User: The target is methylated-DNA--protein-cysteine methyltransferase, a DNA repair protein from Armatimonas. What site does this 73-residue minibinder cover?

Target: MIYAETFETRFGVMTVAVDDDGAVVSLDFSESAPEGSTLDPLKTRQAKRQIQEFCDGERTVFELPLAPEGTEFQKLVWAEVAKIPYGQTRTYGQIAAAVGNKDAARAVGAASGANPIPLIVPCHRVIAADGGLGGFAYGTGVKSRLLAFESEQPSLF

Starting binder: SLTYEELIQAAEDAAALMSDEQWDKAMARYDRVVEEMQAKYGPGGFSGNERRAAFAQTAYDVYLEELEKERQQ

The predicted pose of the binder on its target:
């Protein structure tokens, strides 16, 4: 069973979906929930809370289990992307090298666009080698806002 | 026509063969797709597998267009 909940953030409306084990399966910057999902706030509470804390500048690390669907290559890419710390970036080429194919930078770009859990799997932190944005699942405008947001948040100490 | 899974794989394969310039063109086109969908359905009206398919389709379309231009030159 998939449980989904829609809520407001500073980046707009988001919908988070979790499975029976509480693992996040998707995050969309929309009101659109996965087909066949149902509302159960107790199931989505931990994911929603952490997303809201992140968007409010009160969290920099997500502590949530993830269960994205995808190809084996996509899952390798998303696992490496998930390691990029808050406020940092990596190039598509750096991610490609980390997954064992340094020549696959643009395939990493395609996998990043297919990321079902943006923000939590931080594909906005993957950029072009020349410092350009490359692409983003919800457009480069949103990506730019996320990067600026992370760069403007001072460390707690 | 391609299934969703075939489209995702085709876009991944195409991306591996595209130049940086062709990829940048695809991403600029995809930004316009996002703007059009947000204008039509609202800022959050474009998501899920439909969004992922649109991303893949945009990259694949640019790849095919660039390949056809090369064949005609």
């Amino acid at each position: 069973m998939i449980y989904a909940e829609t809520f407001e953030t500073r980046f707009g409306v988001m919908t988070v979906a979790v499975d029976d084990d509480g693992a996040v399966v998707s995050l969309d910057f929309s009101e659109s929930a996965p087909e066949g999902s149902t509302l159960d706030p107790l199931k989505t509470r931990q994911a929603k809370r952490q997303i809201q804390e992140f968007c409010d500048g009160e969290r920099t690390v997500f502590e949530l289990p993830l269960a994205p669907e995808g190809t084996e290559f996509q899952k390798l890419v998303w696992a490496e992307v998930a390691k990029i710390p808050y406020g940092q970036t990596r190039t598509y080429g750096q991610i490609a090298a980390a997954v064992g194919n340094k020549d696959a930078a643009r395939a990493v770009g395609a996998a990043s666009g297919a990321n079902p859990i943006p923000l939590i799997v931080p594909c906005h932190r993957v950029i072009a080698a020349d410092g350009g944005l490359g692409g983003f699942a919800y457009g480069t405008g949103v990506k730019s806002r996320l990067l600026a947001f992370e760069s403007e948040q001072p460390s707690l100490f | 026509s391609l299934t969703y899974e075939e489209l995702i794989q085709a876009a991944e394969d195409a991306a591996a063969l595209m130049s940086d310039e062709q990829w940048d063109k695809a991403m600029a086109r995809y930004d316009r797709v996002v703007e059009e969908m947000q204008a039509k359905y609202g800022p959050g009206g474009f998501s899920g597998n439909e969004r992922r398919a649109a991303f893949a389709q945009t990259a694949y379309d640019v790849y095919l267009e660039e390949l056809e231009k090369e064949r005609q030159q």

Advisor: The site spans the target's helical residues F73, Q74 and much of R106 to A114, the loop from G134 into T140, and a patch around D28 to S32. All structures and binding effects here are computed, with no binder made or assayed.

User: What does G44N do in the binder?

Advisor: Predicted binding is essentially unchanged. The loop glycine only grazes target F29, S30 and E31, whereas asparagine rests against V13 and E31 and forms a backbone hydrogen bond with E31. Binder S47 loses its contacts and R51 loses a hydrogen bond, which may offset the gain. The start remains the best design so far.

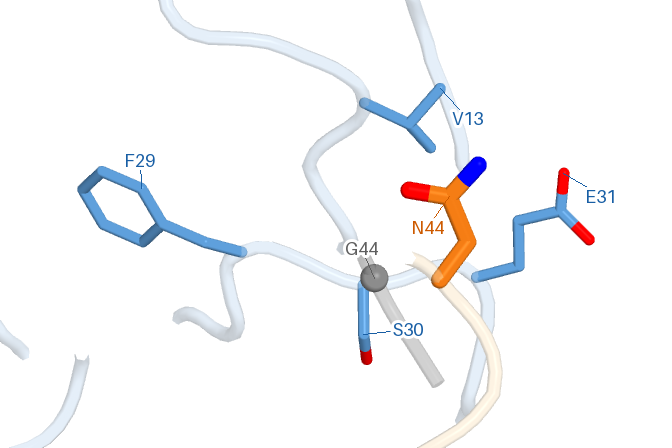
G44N beside target V13, F29, S30 and E31, with the old side chain gray, the new one orange and target residues blue. Throughout, dashed lines are the polar contacts of just the one model drawn; only those that persist from model to model count as bonds in the text.

User: And W23Q?

Advisor: Predicted binding is greatly reduced. The tryptophan in helix 2 lies across target R106, G109 and A110, and the mutant cannot be placed reliably. Glutamine probably cannot cover this surface as a broad ring does.

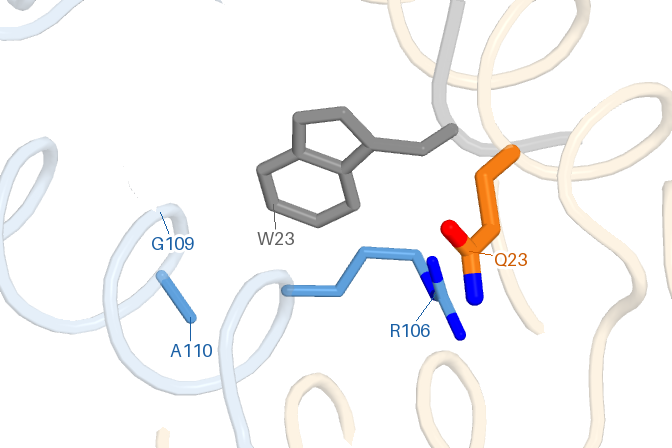
W23Q laid onto the earlier design's pose, with target R106, G109 and A110.

User: How about F55S?

Advisor: It sharply reduces predicted binding. The phenylalanine in helix 3 sits over target G113, while serine yields no dependable complex. Glycine leaves the target's backbone accessible, and serine is likely too small and polar to cover it.

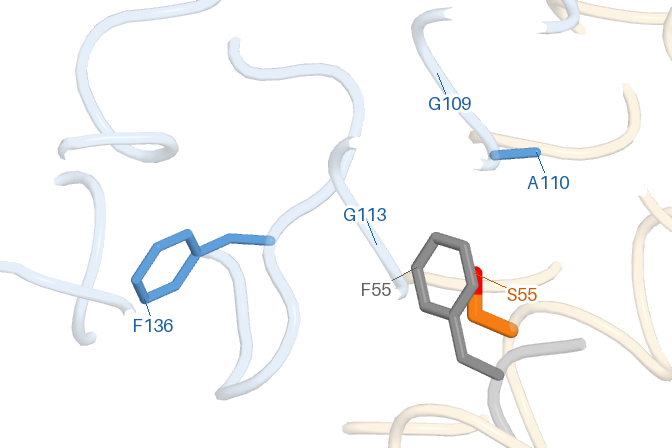
F55S with target G109, A110, G113 and F136.

User: What happens with A15Q?

Advisor: Predicted binding falls steeply. The alanine in helix 1 nestles against target R106. The mutant has no clear binding mode, perhaps because glutamine needs more room.

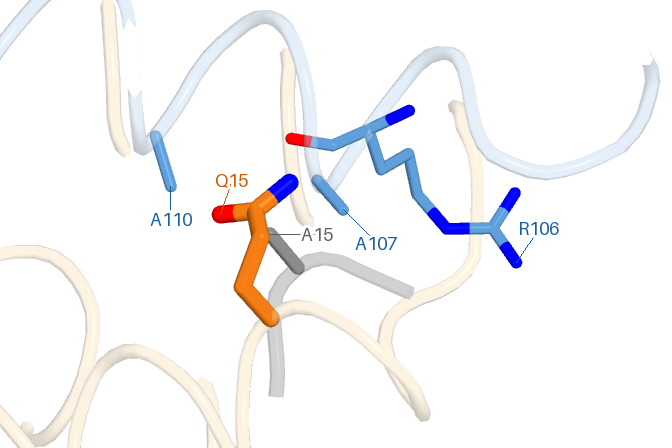
A15Q near target R106, A107 and A110.

User: What about R52M?

Advisor: There is a large reduction in predicted binding. From helix 3, the arginine leans on target A114 and P116; with methionine, placement is uncertain. Methionine is also long, so the charged tip may matter, though these contacts do not show why.

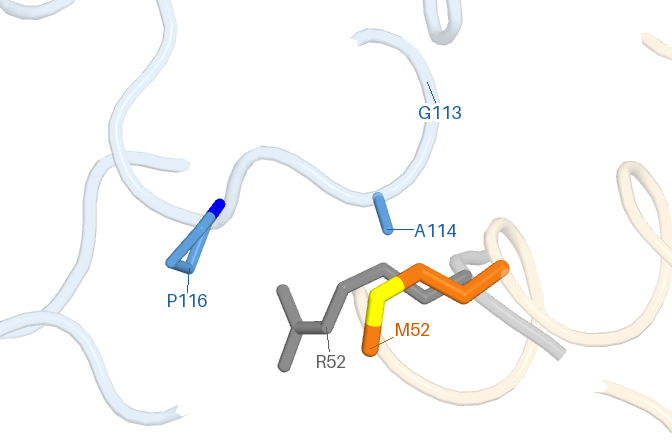
R52M with target G113, A114 and P116.

User: How does S47Q fare?

Advisor: Predicted binding is reduced. The loop serine touches target D28 and hydrogen-bonds to S30. Glutamine gives no trustworthy arrangement, possibly because its polar group reaches too far.

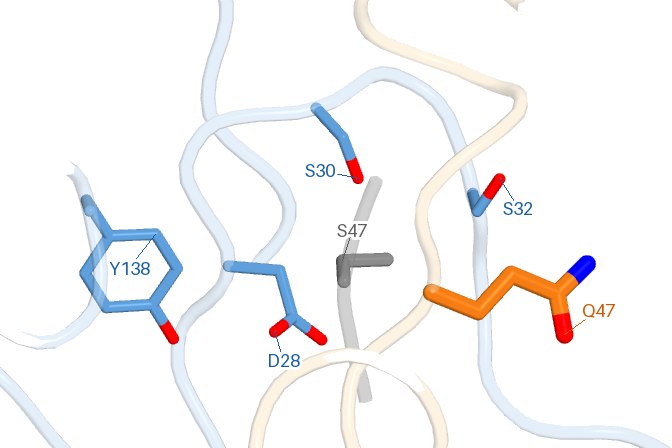
S47Q beside target D28, S30, S32 and Y138.

User: And M18L?

Advisor: This mutation reduces predicted binding and leaves the complex unresolved. The loop methionine bonds to target R106 through its backbone, which leucine shares, so the contact alone does not explain the loss.

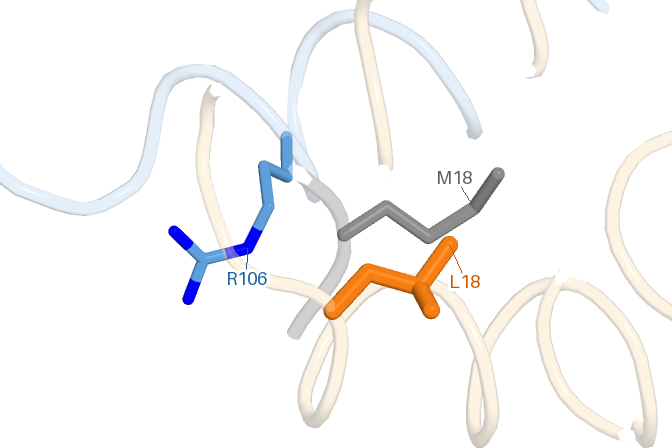
M18L with target R106.

User: What does E12D do?

Advisor: Modelled binding is reduced. The glutamate in helix 1 rests on target F73, and the mutant has no reliable fit. Aspartate keeps the charge but is one carbon shorter, so it may reach the ring less well.

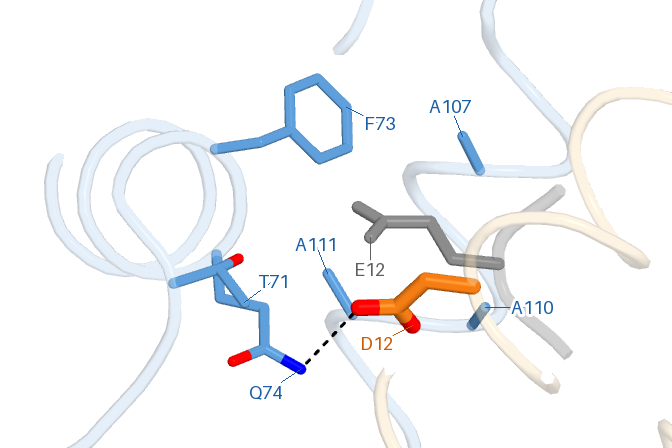
E12D among target T71, F73, Q74, A107, A110 and A111.

User: What about F55L?

Advisor: Predicted binding is much reduced, with no convincing placement. Leucine is hydrophobic, yet like serine it fails to replace phenylalanine over target G113. Together these mutants suggest that the ring's size and flatness matter.

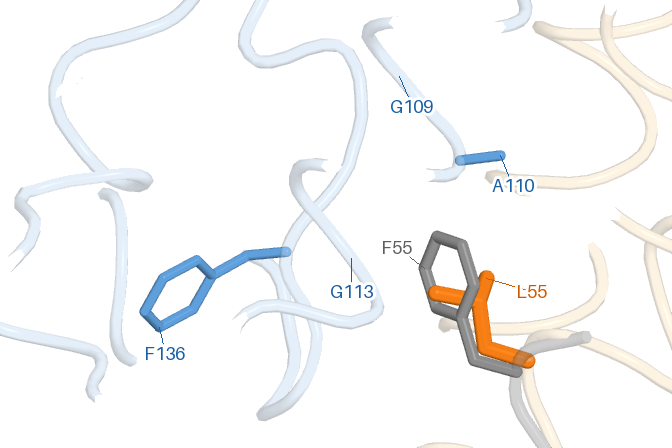
F55L with target G109, A110, G113 and F136.

User: And G48A?

Advisor: It lowers predicted binding. At the start of helix 3, the glycine backbone hydrogen-bonds to target D28. The mutant's position is uncertain; an added methyl may crowd this close approach.

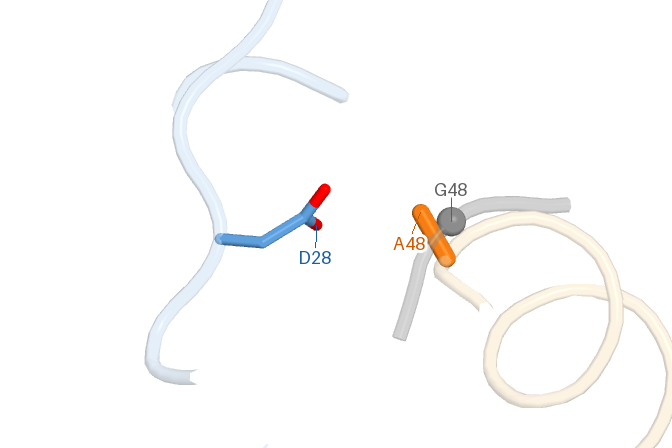
G48A beside target D28.

User: How does M27Q compare?

Advisor: Binding is predicted to be reduced. The methionine in helix 2 lies along target G134 and G135, while glutamine gives no well-defined complex. A flexible nonpolar chain probably suits these glycines better than an amide, which is costly to bury.

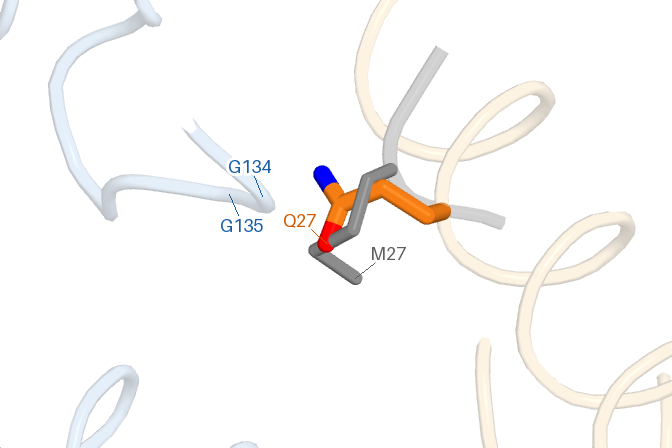
M27Q with target G134 and G135.

User: What happens with G44Q?

Advisor: Predicted binding stays about the same. Where glycine makes little contact, glutamine meets target V13 and S30 and hydrogen-bonds to the S30 backbone. Binder E12 gains a hydrogen bond to target T71, while binder R51 loses one to target N115. As with asparagine, added contacts bring no clear benefit.

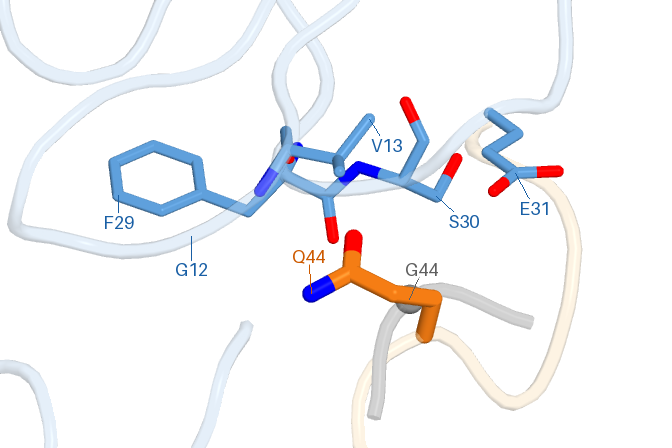
G44Q near target G12, V13, F29, S30 and E31.

User: And D31A?

Advisor: Predicted binding is reduced. The aspartate in helix 2 hydrogen-bonds to both the backbone and side chain of target T140. Alanine's methyl can do neither, which may explain why the mutant lacks a settled fit. The start is still the best design so far.

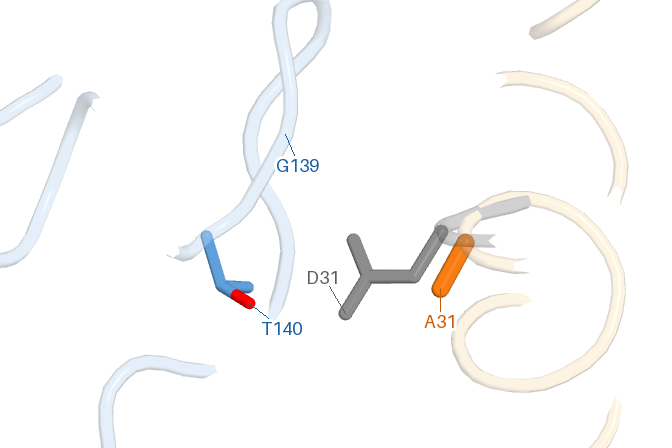
D31A with target G139 and T140.

User: What does F46V do?

Advisor: Predicted binding is greatly improved, making this the best design so far. The loop phenylalanine only brushes target Y138, whereas the valine's backbone hydrogen-bonds to target S30. Binder F55 gains contact with target F136, while binder S47 and G48 lose their links to the target's D28 and S30 patch. The smaller side chain may let the loop settle differently.

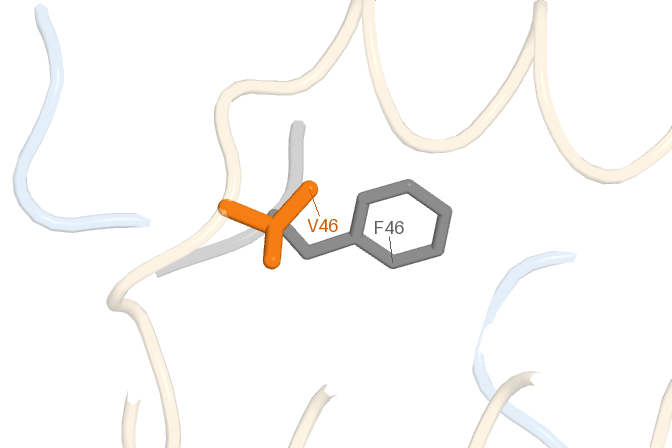
F46V, with no target residue close enough to be drawn.

User: What about adding S19T?

Advisor: It improves predicted binding, so S19T+F46V is carried forward. Both serine and threonine scarcely reach target R106 from this loop, but binder I8 now meets target A114. The effect may be indirect, through the positioning of helix 1.

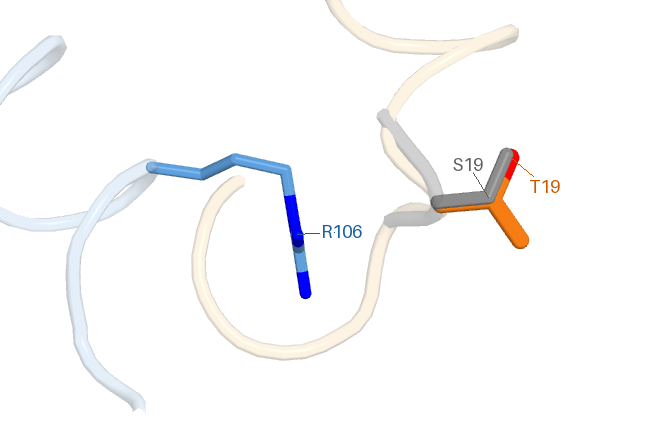
S19T near target R106.

User: And adding E12I?

Advisor: Predicted binding is improved, and E12I+S19T+F46V becomes the best design so far. Glutamate rests only on target F73, while isoleucine also engages Q74, A110 and A111. A branched hydrocarbon seems to suit this largely nonpolar patch.

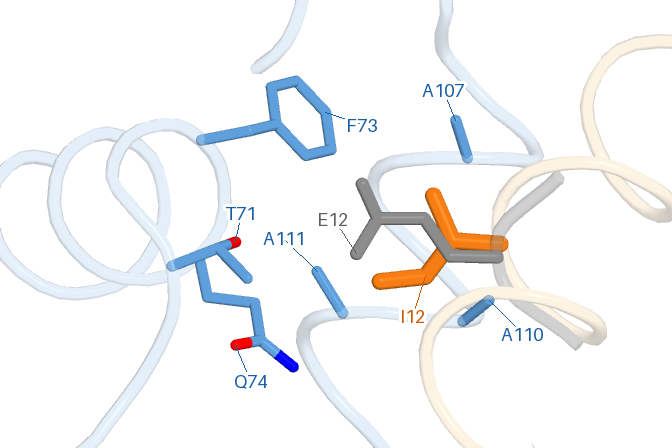
E12I among target T71, F73, Q74, A107, A110 and A111.

User: How does I12N fare?

Advisor: It greatly reduces predicted binding and is not kept. Asparagine loses target F73 and only skims Q74, A110 and A111, while binder F55 loses target F136. Asparagine is not much smaller than isoleucine, so polarity is a likely cause, consistent with aspartate's poor showing here.

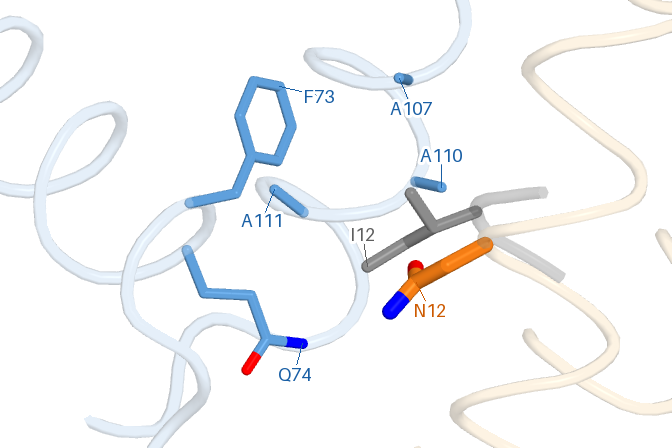
I12N with target F73, Q74, A107, A110 and A111.

User: Which design is best overall?

Advisor: E12I+S19T+F46V, with a confidently modelled interface and greatly improved predicted binding over the start.

Its sequence: SLTYEELIQAAIDAAALMTDEQWDKAMARYDRVVEEMQAKYGPGGVSGNERRAAFAQTAYDVYLEELEKERQQ

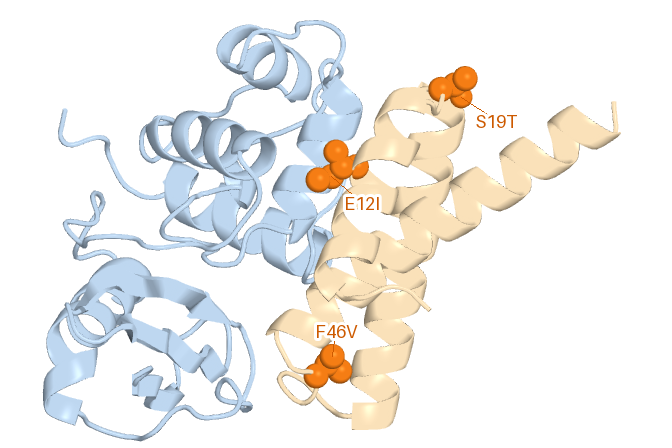
The whole final complex, with the target pale blue, the binder pale orange and the side chains of E12I+S19T+F46V as orange spheres.

User: What does this target want from a binder?

Advisor: The predictions favor nonpolar cover for the target's alanines and glycines: branched I12 at target F73, A110 and A111, aromatic W23 over G109 and A110, aromatic F55 at G113 and F136, and flexible M27 along G134 and G135.

Around these, binder D31 hydrogen-bonds to target T140, and binder D20 and R52 form salt bridges with target R106 and D28 respectively, although no mutant probes D20. The binder's loops are predicted to do better with V46 and T19, while amides at position 44 make little difference in the starting design.

The predictions argue against short polar residues at binder position 12, removing the rings at 23 or 55, an amide at 27, leucine at 18, and neutral replacements for D31 or R52. They also favor small residues at 15, 47 and 48, though that evidence comes from designs without F46V.